The target is a HigA family addiction module antitoxin from the Terrabacteria group, or possibly one domain of it. The site is a largely helical surface, and the binder is a nanobody.

Target sequence: MHIAYRLAKEIHIPQSRISDILSGERGITADTAMRFAMYFGTTPQFWLNIQNQYDLDMLKVSGKIVNMSDIRPYNLMQG

Starting nanobody: QVQLQESGGGLVQAGGSLRLSCTYSGQTSSVRGAGWFRQAPGKERETVATILIRDGGTQYADAVKGRFTISRDNAKDTVYLEMNSLKPEDTAVYYCASFVLSPSVGSLVNWGQGTQVTVSS

Predicted structure:
């Protein structure tokens, strides 16, 4: 609790936003990525890429990729 | 929680090389990124290099491009910083950091204790 509170206070966002990001209920937006970058000394792209990796991992764990198995690659041959 | 242990620092002559290691333990599957940071006396901590754990994407500070290489060995939960062509201005305490996206860890960033690198002229 105090760690999320301190971070939220230092980067001027609600504590609930930090908690929601950590839980996966809220994605890291460009605004939040910039705030994290300023606070932690990274680029904002680093945080956005972490979010992208998380999203792809969750897609794999969810089993939703099985529902995509019928998607065919684009066929440049016009039939 | 994620714990970090740095190693590999020391004293080296200008033009020399060092390899830093950072091994993380605990809830390591939650580590999404890692980085090396440094702080020289009287200066603010600055980013040296970052790496994305899953795809290996890297970023470097301009001052170290072409001389330093960050890499990871996910089987060992370890991130490395290979430092070549070292200069006296690279003298600093080097810190490893892990970047986490998981509620069970309770923090976004975990820091190591730091390892001293001293480059003599």
């Amino acid at each position: 609790m105090h760690i999320a509170y301190r971070l939220a206070k230092e980067i001027h966002i609600p504590q609930s936003r930090i908690s929601d990001i950590l839980s996966g209920e809220r994605g890291i937006t460009a605004d939040t990525a910039m705030r994290f970058a300023m606070y932690f000394g990274t680029t904002p792209q680093f945080w956005l890429n972490i979010q992208n990796q998380y999203d792809l991992d969750m897609l794999k764990v969810s089993g939703k990729i099985v529902n995509m198995s019928d998607i065919r690659p684009y066929n440049l041959m016009q039939g | 929680q994620v714990q970090l242990q740095e190693s590999g620092g020391g004293l080296v002559q200008a033009g020399g090389s060092l390899r830093l290691s950072c091994t993380y333990s605990g809830q390591t599957s939650s580590v999404r990124g890692a980085g090396w940071f440094r702080q020289a006396p009287g200066k603010e901590r600055e980013t040296v290099a970052t790496i994305l754990i899953r795809d290996g994407g890297t970023q470097y500070a301009d001052a170290v491009k072409g001389r330093f290489t960050i890499s990871r060995d996910n089987a060992k939960d370890t991130v490395y910083l290979e430092m070549n062509s070292l200069k006296p201005e690279d003298t600093a305490v080097y810190y490893c950091a892990s970047f986490v996206l998981s509620p069970s860890v309770g923090s976004l960033v975990n820091w190591g204790q730091g390892t001293q690198v001293t480059v003599s002229s």

The site centres on hydrophobic target residues, including Leu22, Phe40, Phe46, Trp47 and Ile50, with Gln53, Tyr54 and Asp57 alongside. Numbering is sequential along each chain and follows no antibody scheme. All structures and binding outcomes here are computed, not measured. Each mutant carries substitutions in the running best, initially the starting nanobody.

Binder Leu52 touches target Phe46 and Asn49, while Phe99, Leu101 and Pro103 in the CDR3 loop cover much of the hydrophobic surface. Is p.Leu52Arg/p.Phe99Leu/p.Leu101Asp/p.Pro103Gly predicted to improve on the running best?

Result: No, it is a large step backward, and no reliable pose emerges. Placing two charges against nonpolar surface is a likely cause, though no substitution is tested alone.

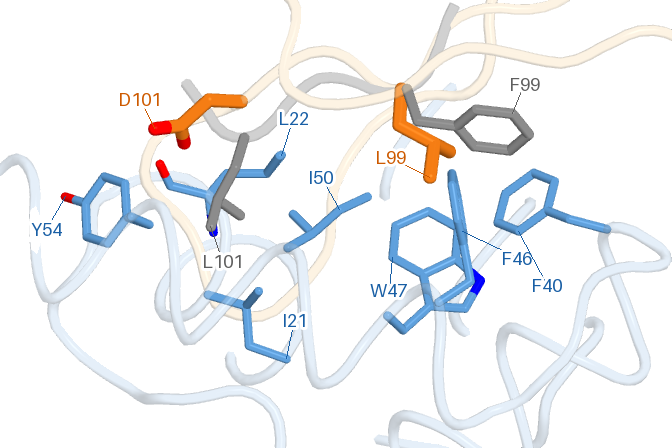
The p.Phe99Leu/p.Leu101Asp substitutions laid onto the earlier pose, with old side chains gray, new ones orange and target residues, including Phe46 and Ile50, blue. Each close-up shows one of several predicted models, with close polar atoms joined by dashes; the discussion ignores those that don't recur across predictions.

Binder Leu101 rests on target Ile21, Ile50 and Tyr54, and binder Ser102 grazes target Leu22. Claim: p.Leu101Gln/p.Ser102Phe makes a better predicted binder. Agree or disagree?

Result: Disagree; it is predicted to bind worse. Gln101 hydrogen-bonds to target Gln51, and Phe102 meets target Ile21, Leu22 and Tyr54. These gains apparently fail to offset position 101 leaving target Ile50 and binder Pro103 leaving target Leu22.

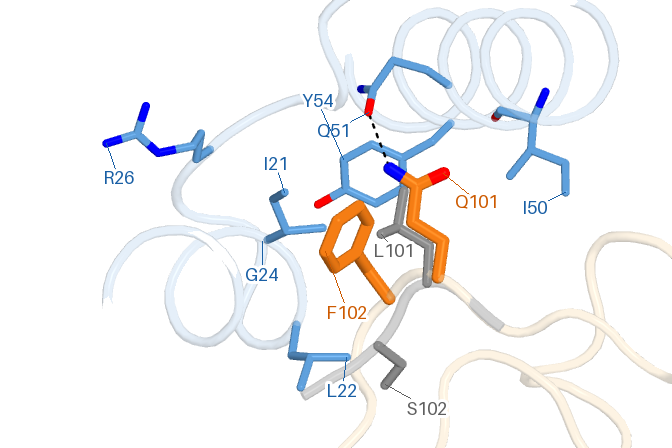
The p.Leu101Gln/p.Ser102Phe substitutions near target Leu22, Gln51 and Tyr54.

In CDR3, Leu108 nestles among target Leu22, Phe36, Phe40 and Trp47. Statement: p.Leu108Tyr would impair recognition. True?

Result: True, predicted recognition suffers. The pose is uncertain, but tyrosine may be too long and polar for this hydrophobic pocket.

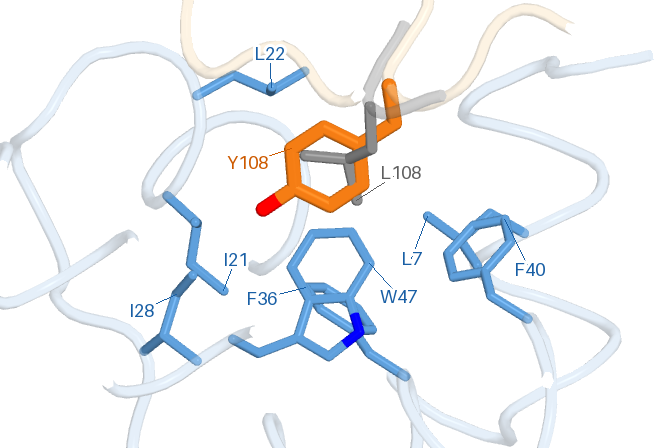
The p.Leu108Tyr substitution among target Leu22, Phe36, Phe40 and Trp47.

Gly33 in CDR1 skims target Phe46 and Ile50, while binder Phe99 lies against target Phe40, Phe46 and Trp47. Would p.Gly33Trp/p.Phe99Val be a step backward?

Result: Yes, modelled binding worsens greatly, with no dependable pose. Tryptophan may not fit where glycine approaches the target, although the pair does not isolate that effect.

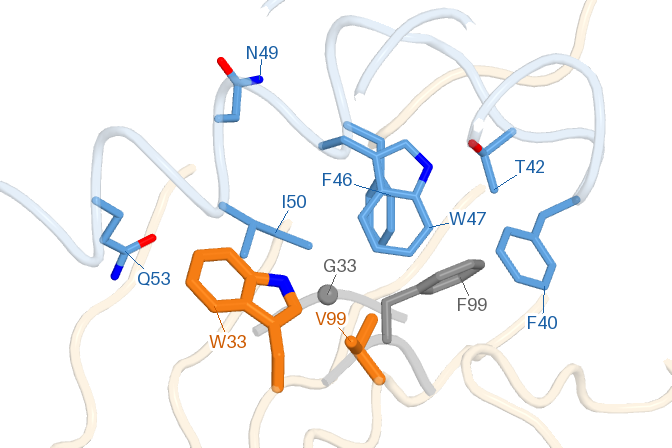
The p.Gly33Trp/p.Phe99Val substitutions near target Phe46, Trp47 and Ile50.

Arg32 in CDR1 lies on target Ile50 and Tyr54 and forms a salt bridge with Asp57. Leu52 in CDR2 touches target Phe46 and Asn49. Is p.Arg32Thr/p.Leu52Ala a predicted improvement?

Result: No, it is a step backward. The new contacts are unclear, but both shorter side chains probably cover less surface, and threonine cannot keep the salt bridge.

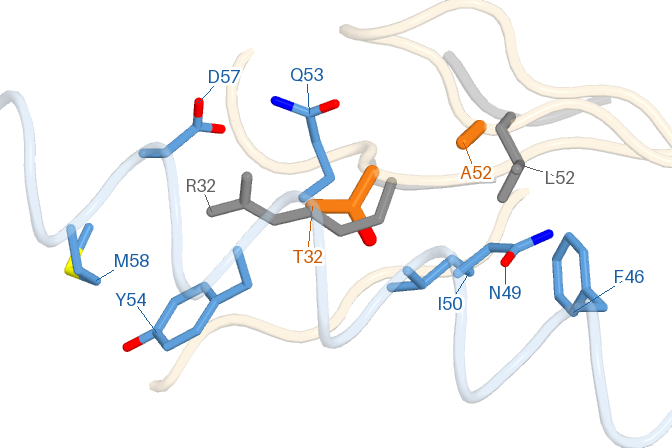
The p.Arg32Thr/p.Leu52Ala substitutions with target Phe46, Ile50 and Asp57.

Binder Arg32 pairs with target Asp57, binder Leu108 fills its hydrophobic pocket, and binder Gly33 and Val100 make only glancing contact. Claim: p.Arg32Lys/p.Gly33Lys/p.Val100Ile/p.Leu108Ile beats the running best. Agree or disagree?

Result: Disagree; computed binding is far worse, and the nanobody cannot be placed reliably. Lys33 is one suspect, since it brings bulk and charge close to nonpolar surface.

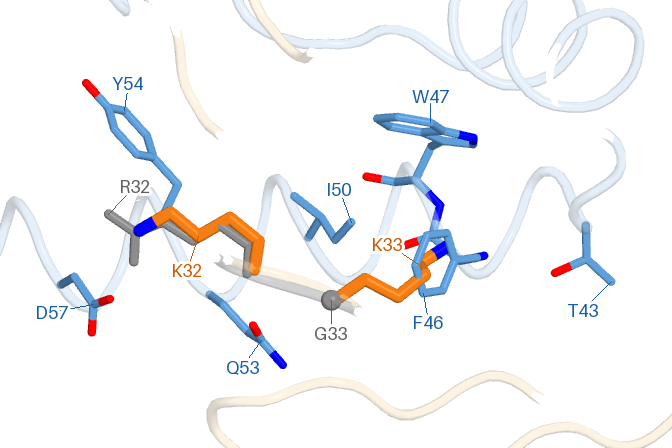
The p.Arg32Lys/p.Gly33Lys substitutions laid onto the earlier pose, near target Phe46, Ile50 and Asp57.

Binder Leu101 spans target Ile21, Ile50 and Tyr54. Statement: p.Leu101Pro would impair recognition. True?

Result: True, recognition is predicted to weaken. With no trustworthy pose, a reasonable guess is that proline loses leucine's reach and constrains the CDR3 backbone.

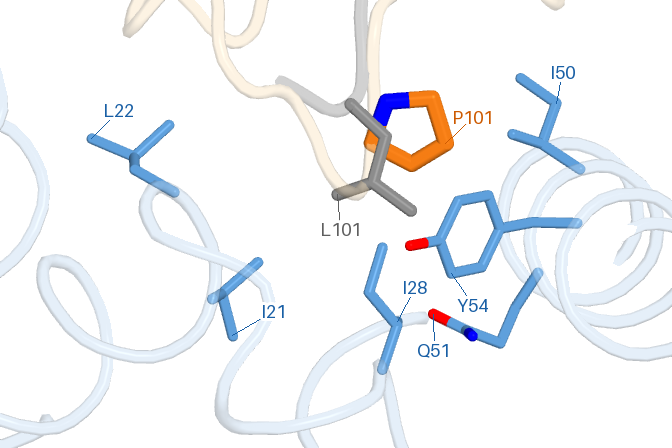
The p.Leu101Pro substitution beside target Ile21, Ile50 and Tyr54.

Binder Arg32 stretches across target Ile50 and Tyr54 to its salt bridge with Asp57. Would p.Arg32Tyr be a step backward?

Result: No, it is a predicted step forward, and this mutant becomes the running best. Tyr32 lies against target Ile50, Gln53, Tyr54 and Asp57 and hydrogen-bonds to Asp57. Broader packing along the helix, with a polar link retained, seems to outweigh losing the salt bridge and the contact between binder Pro103 and target Leu22.

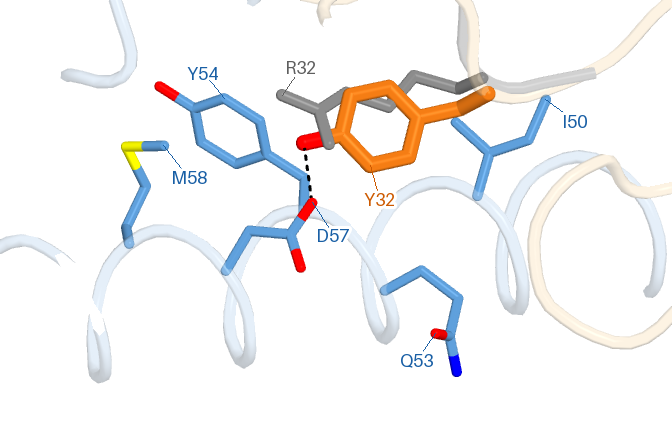
The p.Arg32Tyr substitution with target Ile50, Gln53, Tyr54 and Asp57.

Binder Tyr32 now covers the target helix face from Ile50 to Asp57. Is p.Tyr32Ala predicted to improve on the running best?

Result: No, it is a large step backward. Ala32 reaches only target Ile50, suggesting that the ring and its hydrogen bond carry much of this edge of the interface.

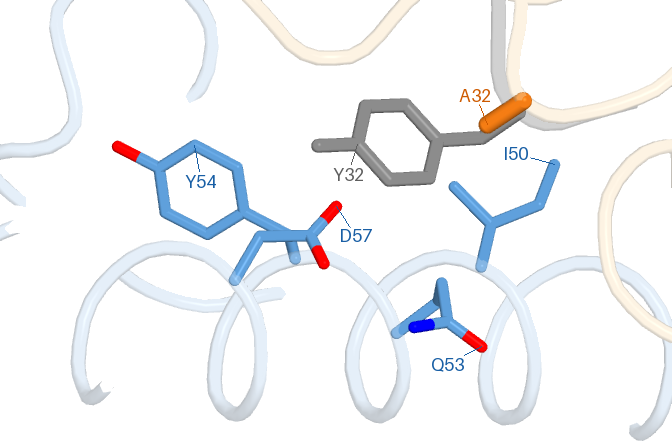
The p.Tyr32Ala substitution opposite target Ile50, Gln53, Tyr54 and Asp57.

Binder Phe99 now touches target Phe46 and Trp47, while Ser104 in CDR3 has no lasting contact. Claim: p.Phe99Val/p.Ser104Lys makes a better predicted binder. Agree or disagree?

Result: Agree, it is expected to bind better, and both substitutions carry forward. Val99 keeps both aromatic partners and adds target Ile50, whereas Lys104 finds no steady partner. Binder Pro103 regains target Leu22, though binder Gln59 and Leu101 give up some contact. Compact valine may fit better, but its share of the gain is not isolated.

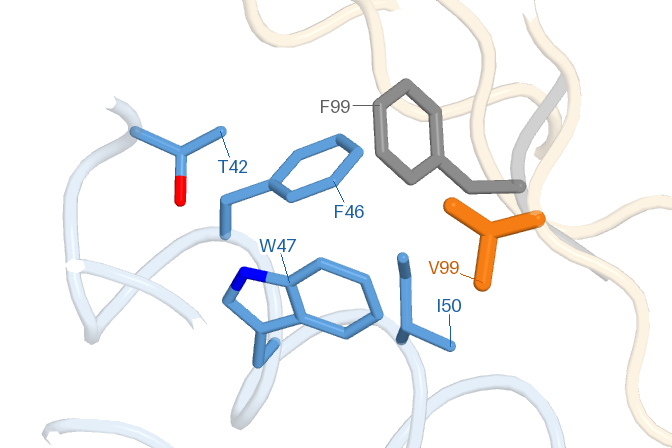
The p.Phe99Val substitution among target Phe46, Trp47 and Ile50.

Gly106 in CDR3 just brushes target Leu22. Statement: p.Gly106His would impair recognition. True?

Result: Not true; predicted recognition stays about level, and the running best is unchanged. His106 also only brushes target Leu22. Gains at binder Leu101 and Ser102 appear to cancel losses at binder Pro103 and Leu108.

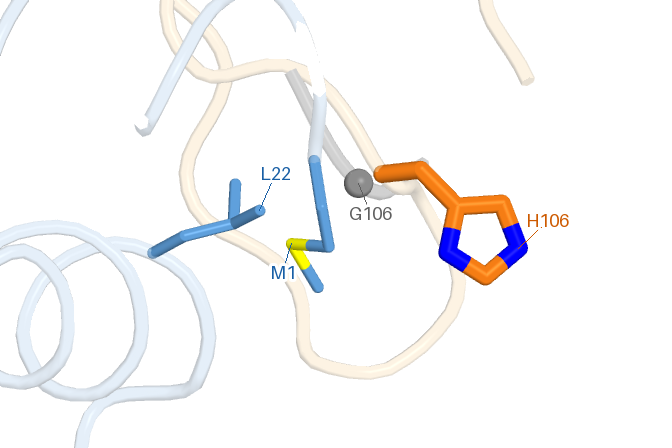
The p.Gly106His substitution near target Met1 and Leu22.

Ile53 in CDR2 grazes target Gln53, and binder Leu101 rests on target Ile50 and Tyr54. Would p.Ile53Leu/p.Leu101Ala be a step backward?

Result: Yes, computed binding worsens. Leu53 has no lasting contact, and Ala101 keeps only target Tyr54. Lost hydrophobic contact with target Ile50 is the likelier cause.

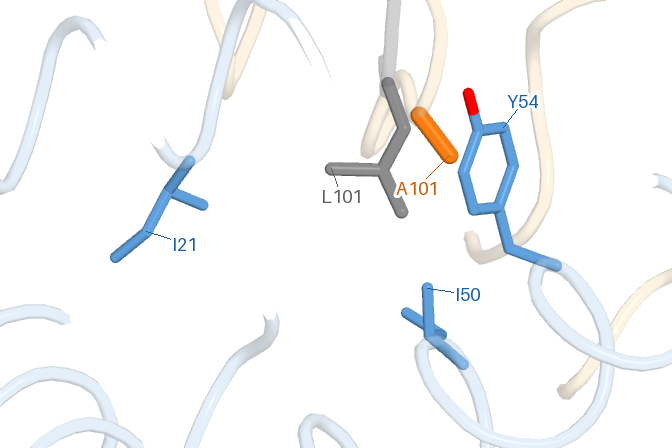
The p.Leu101Ala substitution beside target Ile21, Ile50 and Tyr54.

Arg54 in CDR2 touches target Gln53 and forms a salt bridge with Asp57. In CDR3, Lys104 has no steady partner, Gly106 brushes target Leu22, and Val109 touches target Phe40. Is p.Arg54His/p.Lys104His/p.Gly106His/p.Val109Trp a predicted improvement?

Result: Yes, and all four substitutions join the running best. Trp109 spreads over target Phe40, Phe46 and Trp47. His106 hydrogen-bonds to the backbone of target Ile21 and, through its own backbone, to that of Leu22, while lying against target Leu22, Gly24 and Tyr54. The backbone of binder Ser102 also bonds to target Tyr54.

Meanwhile, His54 keeps target Gln53 without the salt bridge, His104 makes only light contact, and binder Pro103 loses its packing. Aromatic packing and new hydrogen bonds plausibly drive the gain. Because His106 alone makes little difference, its role probably depends on the accompanying substitutions.

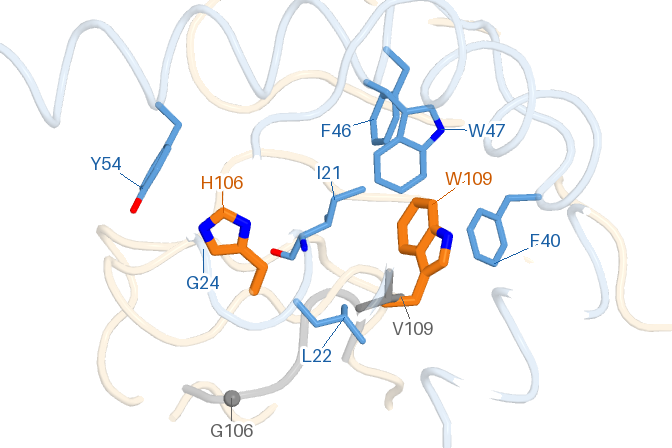
The p.Gly106His/p.Val109Trp substitutions, with the old binder laid onto the new pose, near target Leu22, Phe40 and Trp47.

Binder Tyr32 covers the target helix around Tyr54, and binder Trp109 covers target Phe40, Phe46 and Trp47. Claim: p.Tyr32Arg/p.Trp109Val, restoring two starting residues, beats the running best. Agree or disagree?

Result: Disagree; predicted binding is far worse. Arg32 regains the salt bridge but otherwise meets only target Ile50, and Val109 keeps only target Phe40. Binder His106 also loses its hydrogen bonds, so one or both aromatics may help hold CDR3 in place.

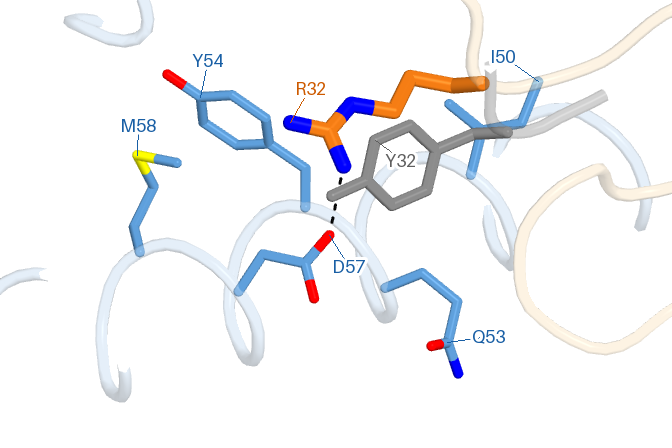
The p.Tyr32Arg substitution with target Ile50, Tyr54 and Asp57.

In CDR2, Thr50 touches target Phe46 and His54 touches target Gln53. Binder His104 skims the target around Ser23, and binder His106 bonds to the target backbone. Statement: p.Thr50Trp/p.His54Ser/p.His104Asp/p.His106Ser would impair recognition. True?

Result: True, modelled recognition falls sharply. Ser54 keeps target Gln53, but binder Asp104 and Ser106 have no steady contact. Trp50 bonds to the backbone of target Phe40 and meets target Thr42 and Phe46, while binder Val99 and Trp109 lose that phenylalanine. Crowding there and loss of the His106 anchor may both contribute.

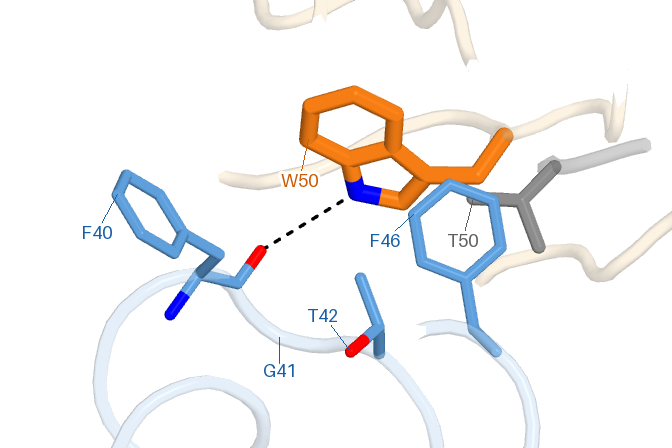
The p.Thr50Trp substitution near target Phe40, Thr42 and Phe46.

Binder Val99 sits among target Phe46, Trp47 and Ile50. Would p.Val99Glu be a step backward?

Result: Yes, predicted binding worsens greatly, and no convincing pose remains. Glutamate would probably have to shed its water in a hydrophobic pocket with no balancing charge.

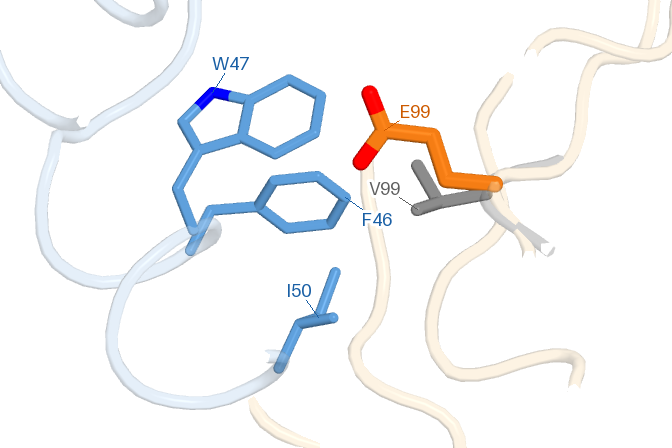
The p.Val99Glu substitution laid onto the earlier pose, among target Phe46, Trp47 and Ile50.

Binder Tyr32 lies along the helix and bonds to target Asp57, while binder Leu101 touches target Ile50 and Tyr54. Is p.Tyr32Phe/p.Leu101Thr predicted to improve on the running best?

Result: No, it is a large step backward. Phe32 keeps the packing without the hydrogen bond, Thr101 loses target Ile50, and binder His106 loses its bond to target Ile21. The missing tyrosine hydroxyl, threonine's shorter reach or both could be responsible.

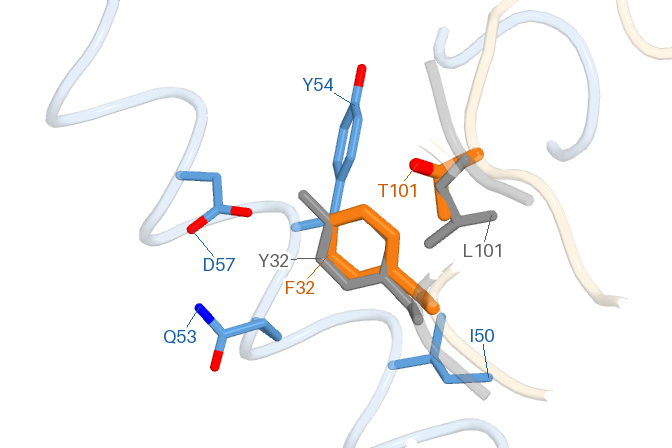
The p.Tyr32Phe/p.Leu101Thr substitutions with target Ile50, Tyr54 and Asp57.

Binder Tyr32, Leu52 and Trp109 together cover target residues including Phe40, Phe46, Ile50 and Asp57, and the backbone of binder Ser102 bonds to target Tyr54. Claim: p.Tyr32Val/p.Leu52Asn/p.Ser102Arg/p.Trp109Tyr makes a better predicted binder. Agree or disagree?

Result: Disagree; it is computed to bind far worse. The pose is too uncertain to explain why, though shrinking three packing side chains probably costs hydrophobic contact.

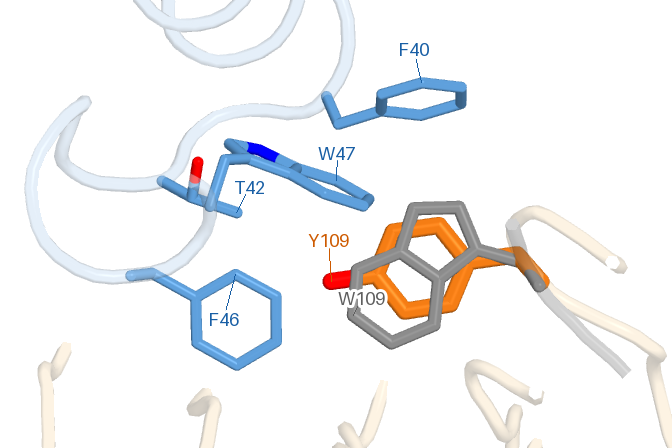
The p.Trp109Tyr substitution beside target Phe40, Phe46 and Trp47.

Binder Gly33 lightly touches target Phe46 and Ile50, and binder His104 skims target Leu22, Ser23 and Gly24. Statement: p.Gly33Tyr/p.His104Gly would impair recognition. True?

Result: True, predicted recognition drops steeply, with no reliable pose. Every mutant with a large residue at binder position 33 fares badly, suggesting a lack of room, though each also carries other substitutions.

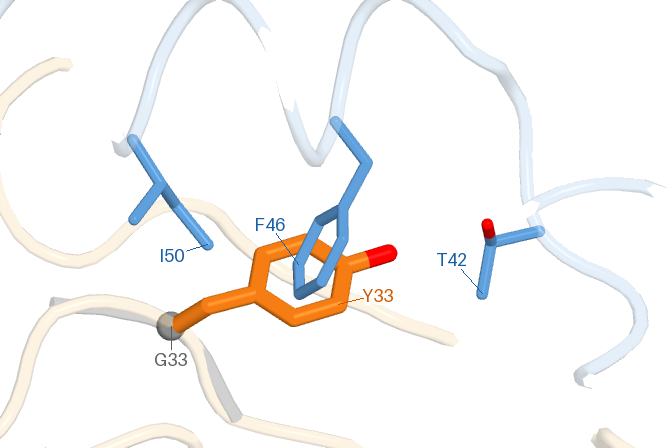
The p.Gly33Tyr substitution laid onto the earlier pose, near target Thr42, Phe46 and Ile50.

The overall best differs from the start by p.Arg32Tyr/p.Arg54His/p.Phe99Val/p.Ser104His/p.Gly106His/p.Val109Trp. It is predicted to bind far better than the starting nanobody, with moderate confidence in the modelled interface.

Final nanobody: QVQLQESGGGLVQAGGSLRLSCTYSGQTSSVYGAGWFRQAPGKERETVATILIHDGGTQYADAVKGRFTISRDNAKDTVYLEMNSLKPEDTAVYYCASVVLSPHVHSLWNWGQGTQVTVSS

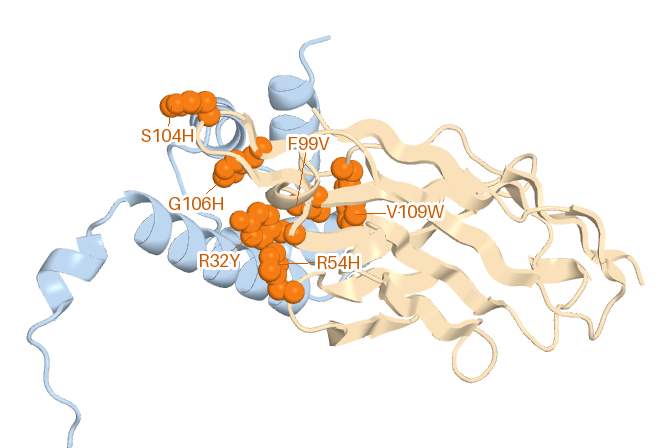
The final complex, with the target pale blue, the binder pale orange and side chains that differ from the start as orange spheres.

The predictions favor a binder that covers the target's hydrophobic centre with well-fitted nonpolar side chains. On the binder, that means compact valine at 99, broad tryptophan at 109 and leucines at 52, 101 and 108. The clearest single gain is tyrosine at binder position 32, whose ring lies along the helix while its hydroxyl can bond to target Asp57. Histidine at binder position 106 anchors the target backbone at Ile21 and Leu22, but only alongside other substitutions. Neither starting salt bridge appears essential.

The predictions argue against an acidic residue at binder position 99, alanine at 32, proline at 101 and tyrosine at 108. Less directly, since the evidence comes from combined substitutions, they also favor keeping glycine at 33 and avoiding short or polar side chains at 101 and extra bulk at 50.